# Side-chain swaps in a minibinder for a SpoIIAA-like protein

The starting design was a 71-residue minibinder modelled against a SpoIIAA-like protein from Salegentibacter. Its first strand paired with a target strand, and two helices rested against the neighboring helical surface and loops.

Target sequence: MESLLKTIELKDTSLEFYSNYVISNVKEDVIFEDHHVEQILKICNVVFNFQPFVYISNRRVAYNVNPTIYFGLKNLDDLVGIAIVTNESKGQKTAHFEKQFSPIPFDIFTNMEEAIAWSKSLLNKK

Starting binder: GPDVIRFDADPGDPEGWAETLLLMAARAMSAVSEAEAERRLKRVARRFGLSEKHIARLRELYEEFKRERAQ

Here is the predicted structure of the unmutated complex.
Amino acid sequence: MESLLKTIELKDTSLEFYSNYVISNVKEDVIFEDHHVEQILKICNVVFNFQPFVYISNRRVAYNVNPTIYFGLKNLDDLVGIAIVTNESKGQKTAHFEKQFSPIPFDIFTNMEEAIAWSKSLLNKK
Amino acid sequence: GPDVIRFDADPGDPEGWAETLLLMAARAMSAVSEAEAERRLKRVARRFGLSEKHIARLRELYEEFKRERAQ
Repeated sequence: MESLLKTIELKDTSLEFYSNYVISNVKEDVIFEDHHVEQILKICNVVFNFQPFVYISNRRVAYNVNPTIYFGLKNLDDLVGIAIVTNESKGQKTAHFEKQFSPIPFDIFTNMEEAIAWSKSLLNKK
Repeated sequence: GPDVIRFDADPGDPEGWAETLLLMAARAMSAVSEAEAERRLKRVARRFGLSEKHIARLRELYEEFKRERAQ
């Protein structure tokens, strides 16, 4: 089992860092926008020393995503995949809708262990 | 245990946000060799387009964390 290396608390989310993936826990009722993406990616780039990483969204509470946040992701160097972890059918439905806009690997899981395994698989191929 | 860093700065406070990023970069630099720290500093400065003011601040923070580790 991999150990948590660092936690960074932001206004709207907490970021839990492992060796090459980060688990984000966005707070209830946040509207997730481009500025959140920019902030998180810069933090991740610093923590991972600009090496490839996967972002795992741990969706335990309801929040909203502006779907336009996915438009700029194909120009990113180091984010190689996005995993969504949600165990509710409405959350899964919403995440599957978001998947259609992602220009990079994006998948939905009902438990964190599967998301982590998927992330490691992606990172091993790079 | 794991490091917990709390940042209250928000995107509407660009100087507070910049300071937060610089603190994180400096802490990471202090945990590696001087040669690697210099490479990381140049990479951060290039990738984020840091001003000379922010580069100087990053070096200052790095030296402070480095002193703390030596004690």

Binder Asp3, Ile5 and Phe7 made backbone hydrogen bonds along target Thr7 and Glu9. The binder's first helix presented Trp17, Leu21 and Met24 to the target helix around Ile43, while its second gathered Arg43, Val44, Arg47 and Phe48 around target Phe50.

All structures and binding effects here were computed, and would need experiments to confirm them. Each design made one swap in the template, meaning the best design up to that point, and was compared with it.

## The helical face and the paired strand

Leu21→Gln was predicted to diminish binding sharply. The binder's leucine had lain against target Lys42 and Ile43, and the new design could not be placed with confidence. A polar amide probably suited isoleucine and the hydrocarbon stem of lysine less well.

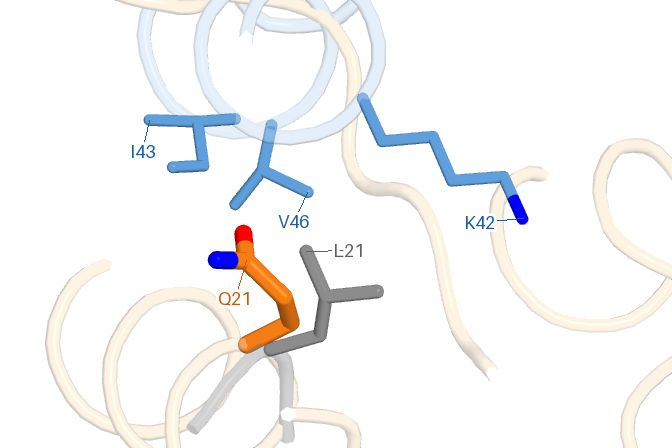
Leu21→Gln overlaid on the template's pose near target Lys42, Ile43 and Val46, with the old side chain gray, the new one orange and target residues blue. These views use one predicted model apiece and draw its polar contacts as dashes; the description keeps to bonds found in a majority of the models.

With Arg43→Trp, the design ranked far lower. Arginine had hydrogen-bonded to target Asn49 while leaning on Phe50. No reliable pose emerged, but a rigid indole may have been unable to fill both roles.

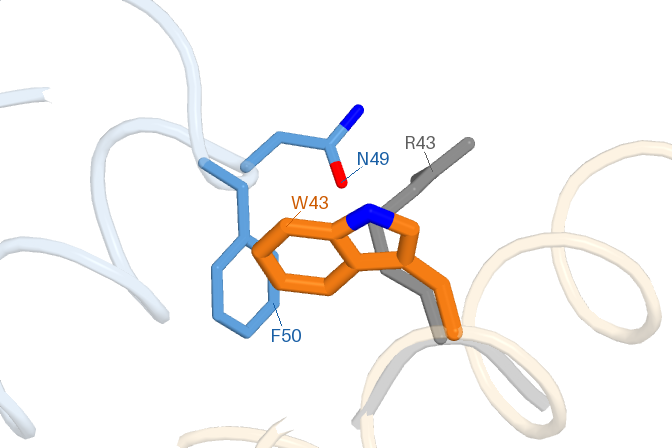
Arg43→Trp overlaid on the template's pose beside target Asn49 and Phe50.

Phe7→Asp was computed to be unfavorable. On the binder's strand, phenylalanine had covered target Ile8 and Leu10 while its backbone bonded to Glu9. The new placement was uncertain, though a small, charged side chain was presumably a poor cover for those hydrophobic residues.

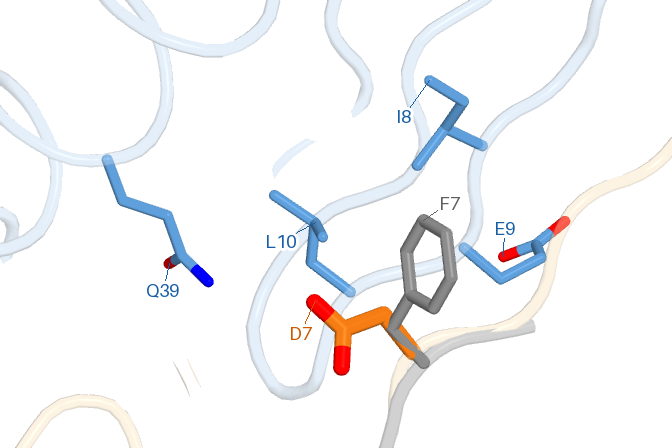
Phe7→Asp with target Ile8, Glu9, Leu10 and Gln39.

## Around the target's Asn49 and Phe50

Arg47→Tyr ranked far below the template. The arginine had touched target Phe50 and formed a salt bridge with Asp78. Neutral tyrosine could not supply that charge pairing, a plausible cause, although there was no dependable pose to inspect.

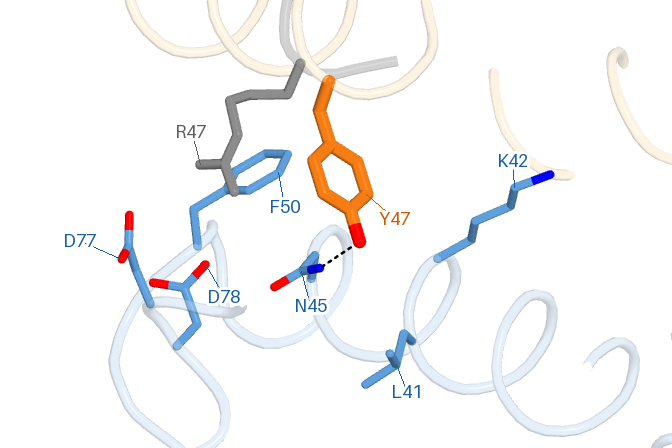
Arg47→Tyr among target residues including Lys42, Phe50 and Asp78.

The swap Arg40→Ser was predicted to diminish binding. From the binder's second helix, arginine had reached target Asn49. Serine may have been too short to do so, but the design's position on the target remained unresolved.

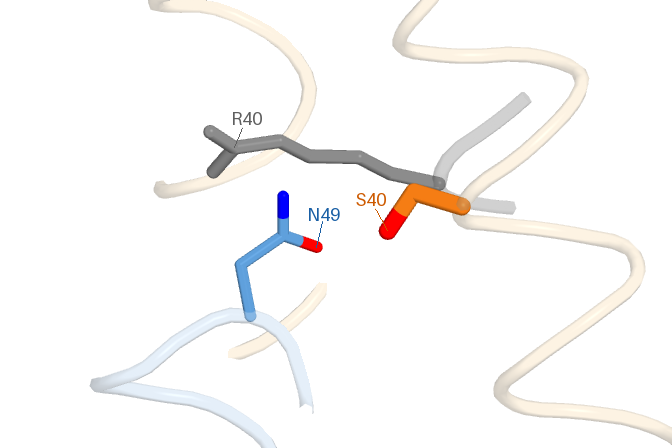
Arg40→Ser beside target Asn49.

## The binder's strand and adjoining loop

Asp10→Ile came out as strongly unfavorable in the calculations. This binder loop residue had held no consistent target contact, and the new design lacked a trustworthy pose. The contacts did not explain the drop.

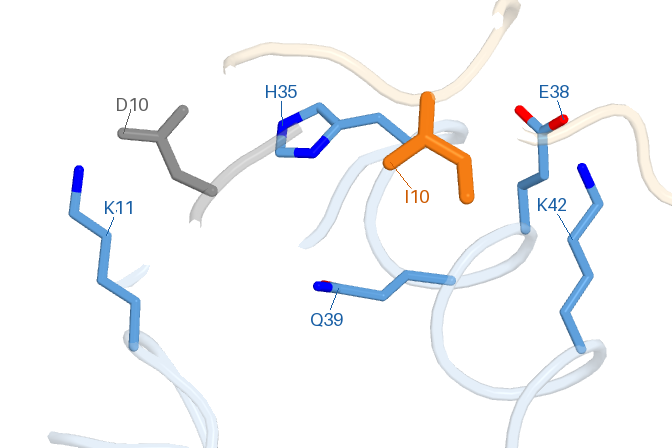
Asp10→Ile overlaid on the template's pose near target residues including Lys11, His35 and Gln39.

Arg6→Tyr left the ranking about level. Tyrosine lay against target Glu9 as arginine had, while binder Met24 lost its contact with target Ile8. A positive charge seemed unnecessary here, and the template stayed as it was.

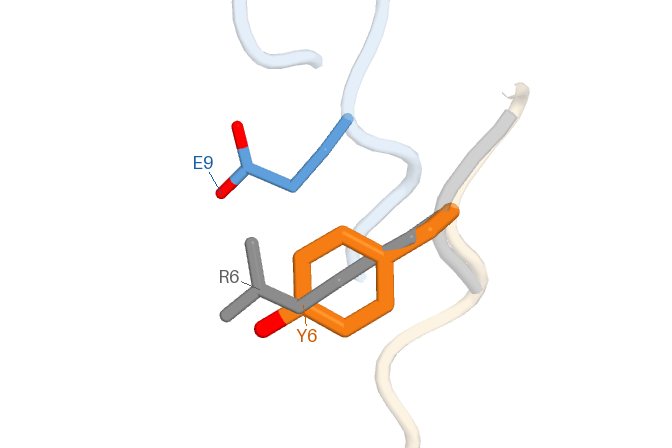
Arg6→Tyr beside target Glu9.

## Along the target helix

Phe48→Trp ranked lower. The binder's phenyl ring had nestled among target Lys42, Val46 and Phe50. The larger indole may have fitted that space poorly, though no confident model of the complex was obtained.

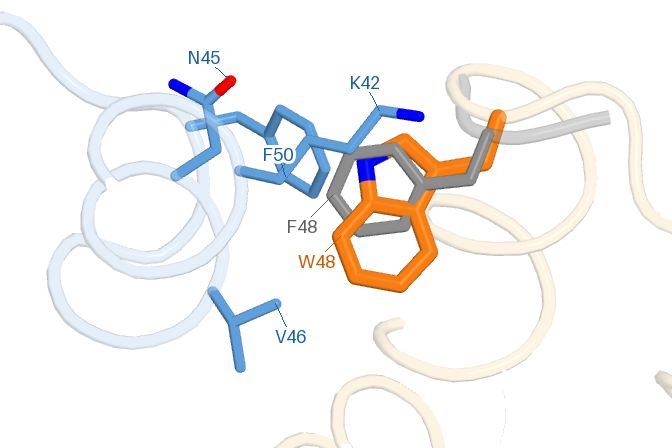
Phe48→Trp with target Lys42, Asn45, Val46 and Phe50.

Trp17→Ser was predicted to boost binding greatly. Tryptophan had pressed against target Gln39 and Ile43, whereas serine only grazed Gln39, and binder Met24 also lost touch with target Ile43. In exchange, binder Ile5 met target Lys6, and target Lys11 gained a backbone hydrogen bond with binder Phe7 and a salt bridge with binder Asp10. Removing the bulky ring may have let the binder settle into longer strand pairing. This design became the template.

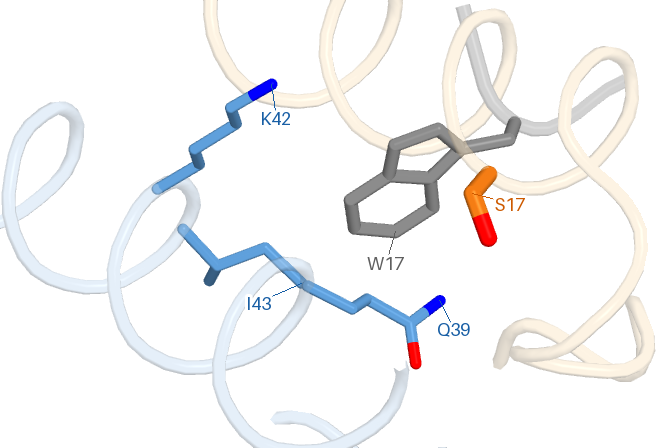
Trp17→Ser with target Gln39, Lys42 and Ile43.

Made on the Ser17 template, Arg43→Tyr was computed to be unfavorable. Tyrosine still touched target Phe50 but lost the hydrogen bond to Asn49, and binder Arg40 parted from that asparagine too. Together with the tryptophan design, this suggested that an aromatic ring could not replace arginine's flexible, polar reach.

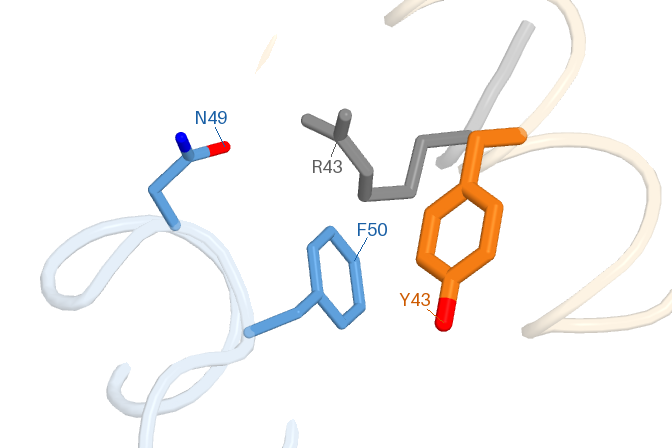
Arg43→Tyr beside target Asn49 and Phe50.

## Beside the target strand and the Lys11 loop

Val4→Thr made little difference to predicted binding and was not kept. Both binder side chains rested on target Thr7, although binder Ile5 lost contact with target Lys6. Their similar branched shapes, both suited to strands, probably made them interchangeable.

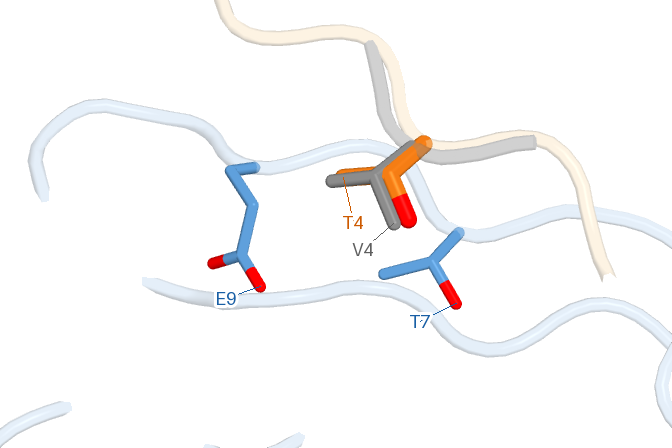
Val4→Thr with target Thr7 and Glu9.

The Arg6→Lys design ranked alongside the template and did not replace it. Lysine preserved the charge and the contact with target Glu9. Since tyrosine had also been tolerated, this binder position appeared fairly permissive.

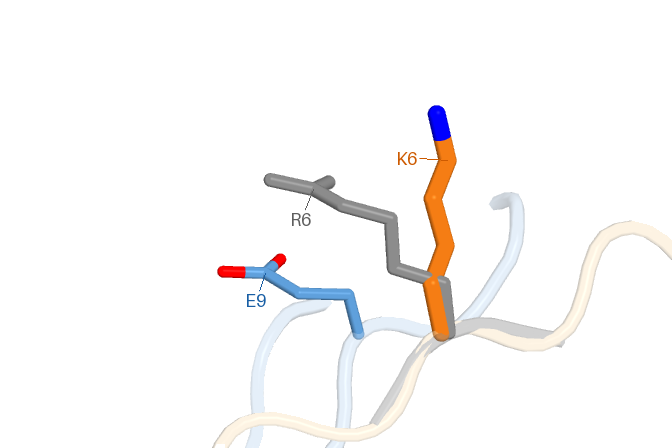
Arg6→Lys beside target Glu9.

For Pro11→Ala, the prediction was diminished binding. Proline had touched target Lys11, His35 and His36, and alanine kept the histidines but traded Lys11 for Gln39. Binder Asp10 now lay against target Lys11 but also approached the like-charged target Asp12, while binder Ile5 left target Lys6. Proline's rigid ring may have held the loop clear of that repulsion.

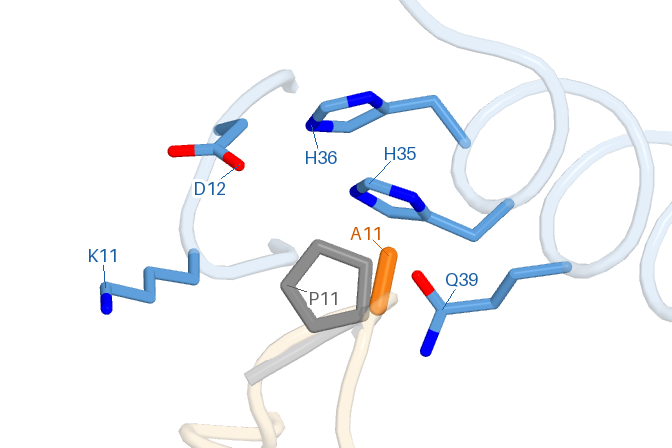
Pro11→Ala with target Lys11, Asp12, His35, His36 and Gln39.

## The Val46 patch and the ends of the strand

Phe48→Leu ranked far lower. Leucine retained target Lys42 and Phe50 but no longer reached Val46, and a contact gained between binder Leu21 and target Ile43 did not compensate. With tryptophan also unfavorable, the site seemed to prefer phenylalanine's particular size and shape.

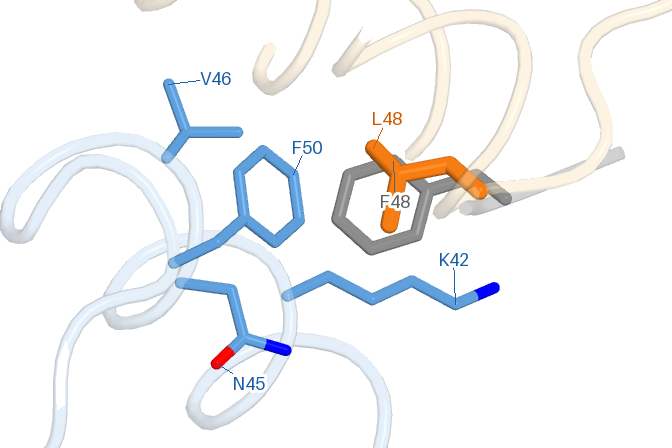
Phe48→Leu with target Lys42, Asn45, Val46 and Phe50.

Pro2→Leu was computed to be highly unfavorable. Either residue at this spot near the binder's N-terminus touched target Leu4, so the contacts offered no explanation. Proline's restraint on the backbone leading into the strand may have mattered.

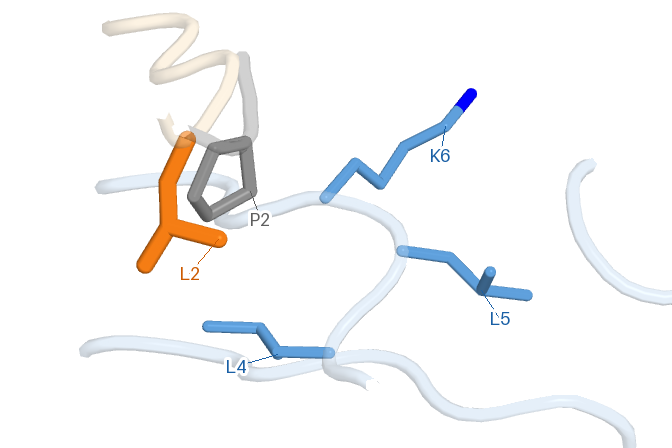
Pro2→Leu with target Leu4, Leu5 and Lys6.

Ala28→Glu ranked higher. Alanine, on the binder's first helix, had made no lasting target contact. Glutamate formed a salt bridge with target Lys6 and lay against Val46 and Val47, while binder Ile5 gave up its contact with that lysine. The longer side chain probably helped in two ways, offering its carboxylate to the lysine and its methylene groups to the valines. Glu28 joined Ser17 in the template.

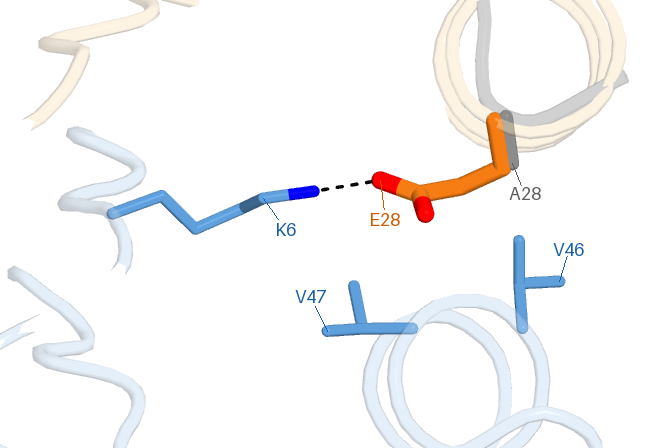
Ala28→Glu with target Lys6, Val46 and Val47.

Asp8→Trp was predicted to diminish binding. Old and new residues alike only brushed target Lys11 from the binder's loop, leaving the cause unclear. Losing a negative charge near lysine, or exposing a large ring to water, could have contributed.

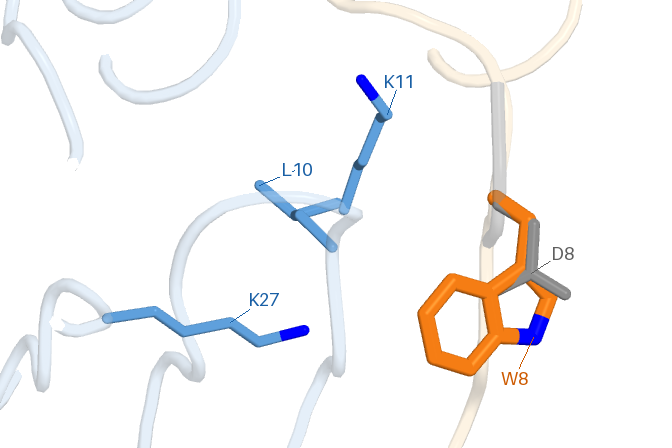
Asp8→Trp with target Leu10, Lys11 and Lys27.

## The whole interface

The best design overall carried Trp17→Ser + Ala28→Glu. It ranked far higher than the start, and its interface was predicted with confidence.

Final binder: GPDVIRFDADPGDPEGSAETLLLMAAREMSAVSEAEAERRLKRVARRFGLSEKHIARLRELYEEFKRERAQ

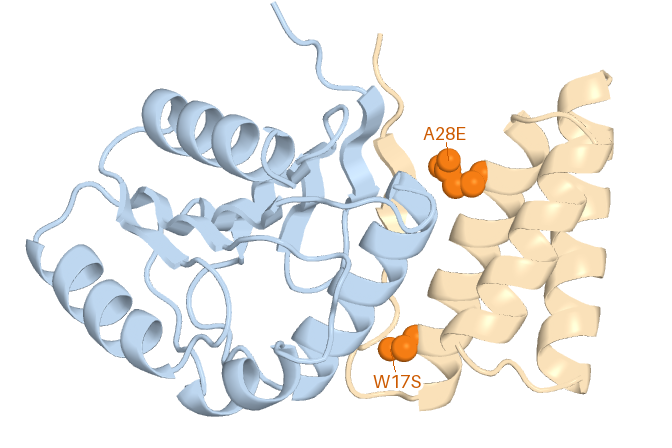
The final complex, with the target pale blue, the binder pale orange and the side chains that differ from the start shown as orange spheres.

The predictions favored a binder whose backbone, at Asp3, Ile5 and Phe7, paired with the target from Thr7 through to Lys11. They favored hydrophobic side chains at binder Phe7, over target Ile8 and Leu10, and at binder Leu21, against target Lys42. Elsewhere on the binder's first helix, they preferred small serine at position 17 and glutamate at 28, within reach of target Lys6.

On the binder's second helix, the preferred set was phenylalanine at 48, fitted among target Lys42, Val46 and Phe50, and arginines at 40, 43 and 47, spanning target Asn49, Phe50 and Asp78. Binder positions 4 and 6 tolerated the swaps tried.

The binder changes to avoid, by these predictions, were polar replacements at 7 and 21, aromatics at 43 and 47, a short side chain at 40, and a larger or smaller one at 48. The same held for removing the prolines at 2 and 11, placing bulky hydrophobic residues at loop positions 8 and 10, and keeping tryptophan at 17.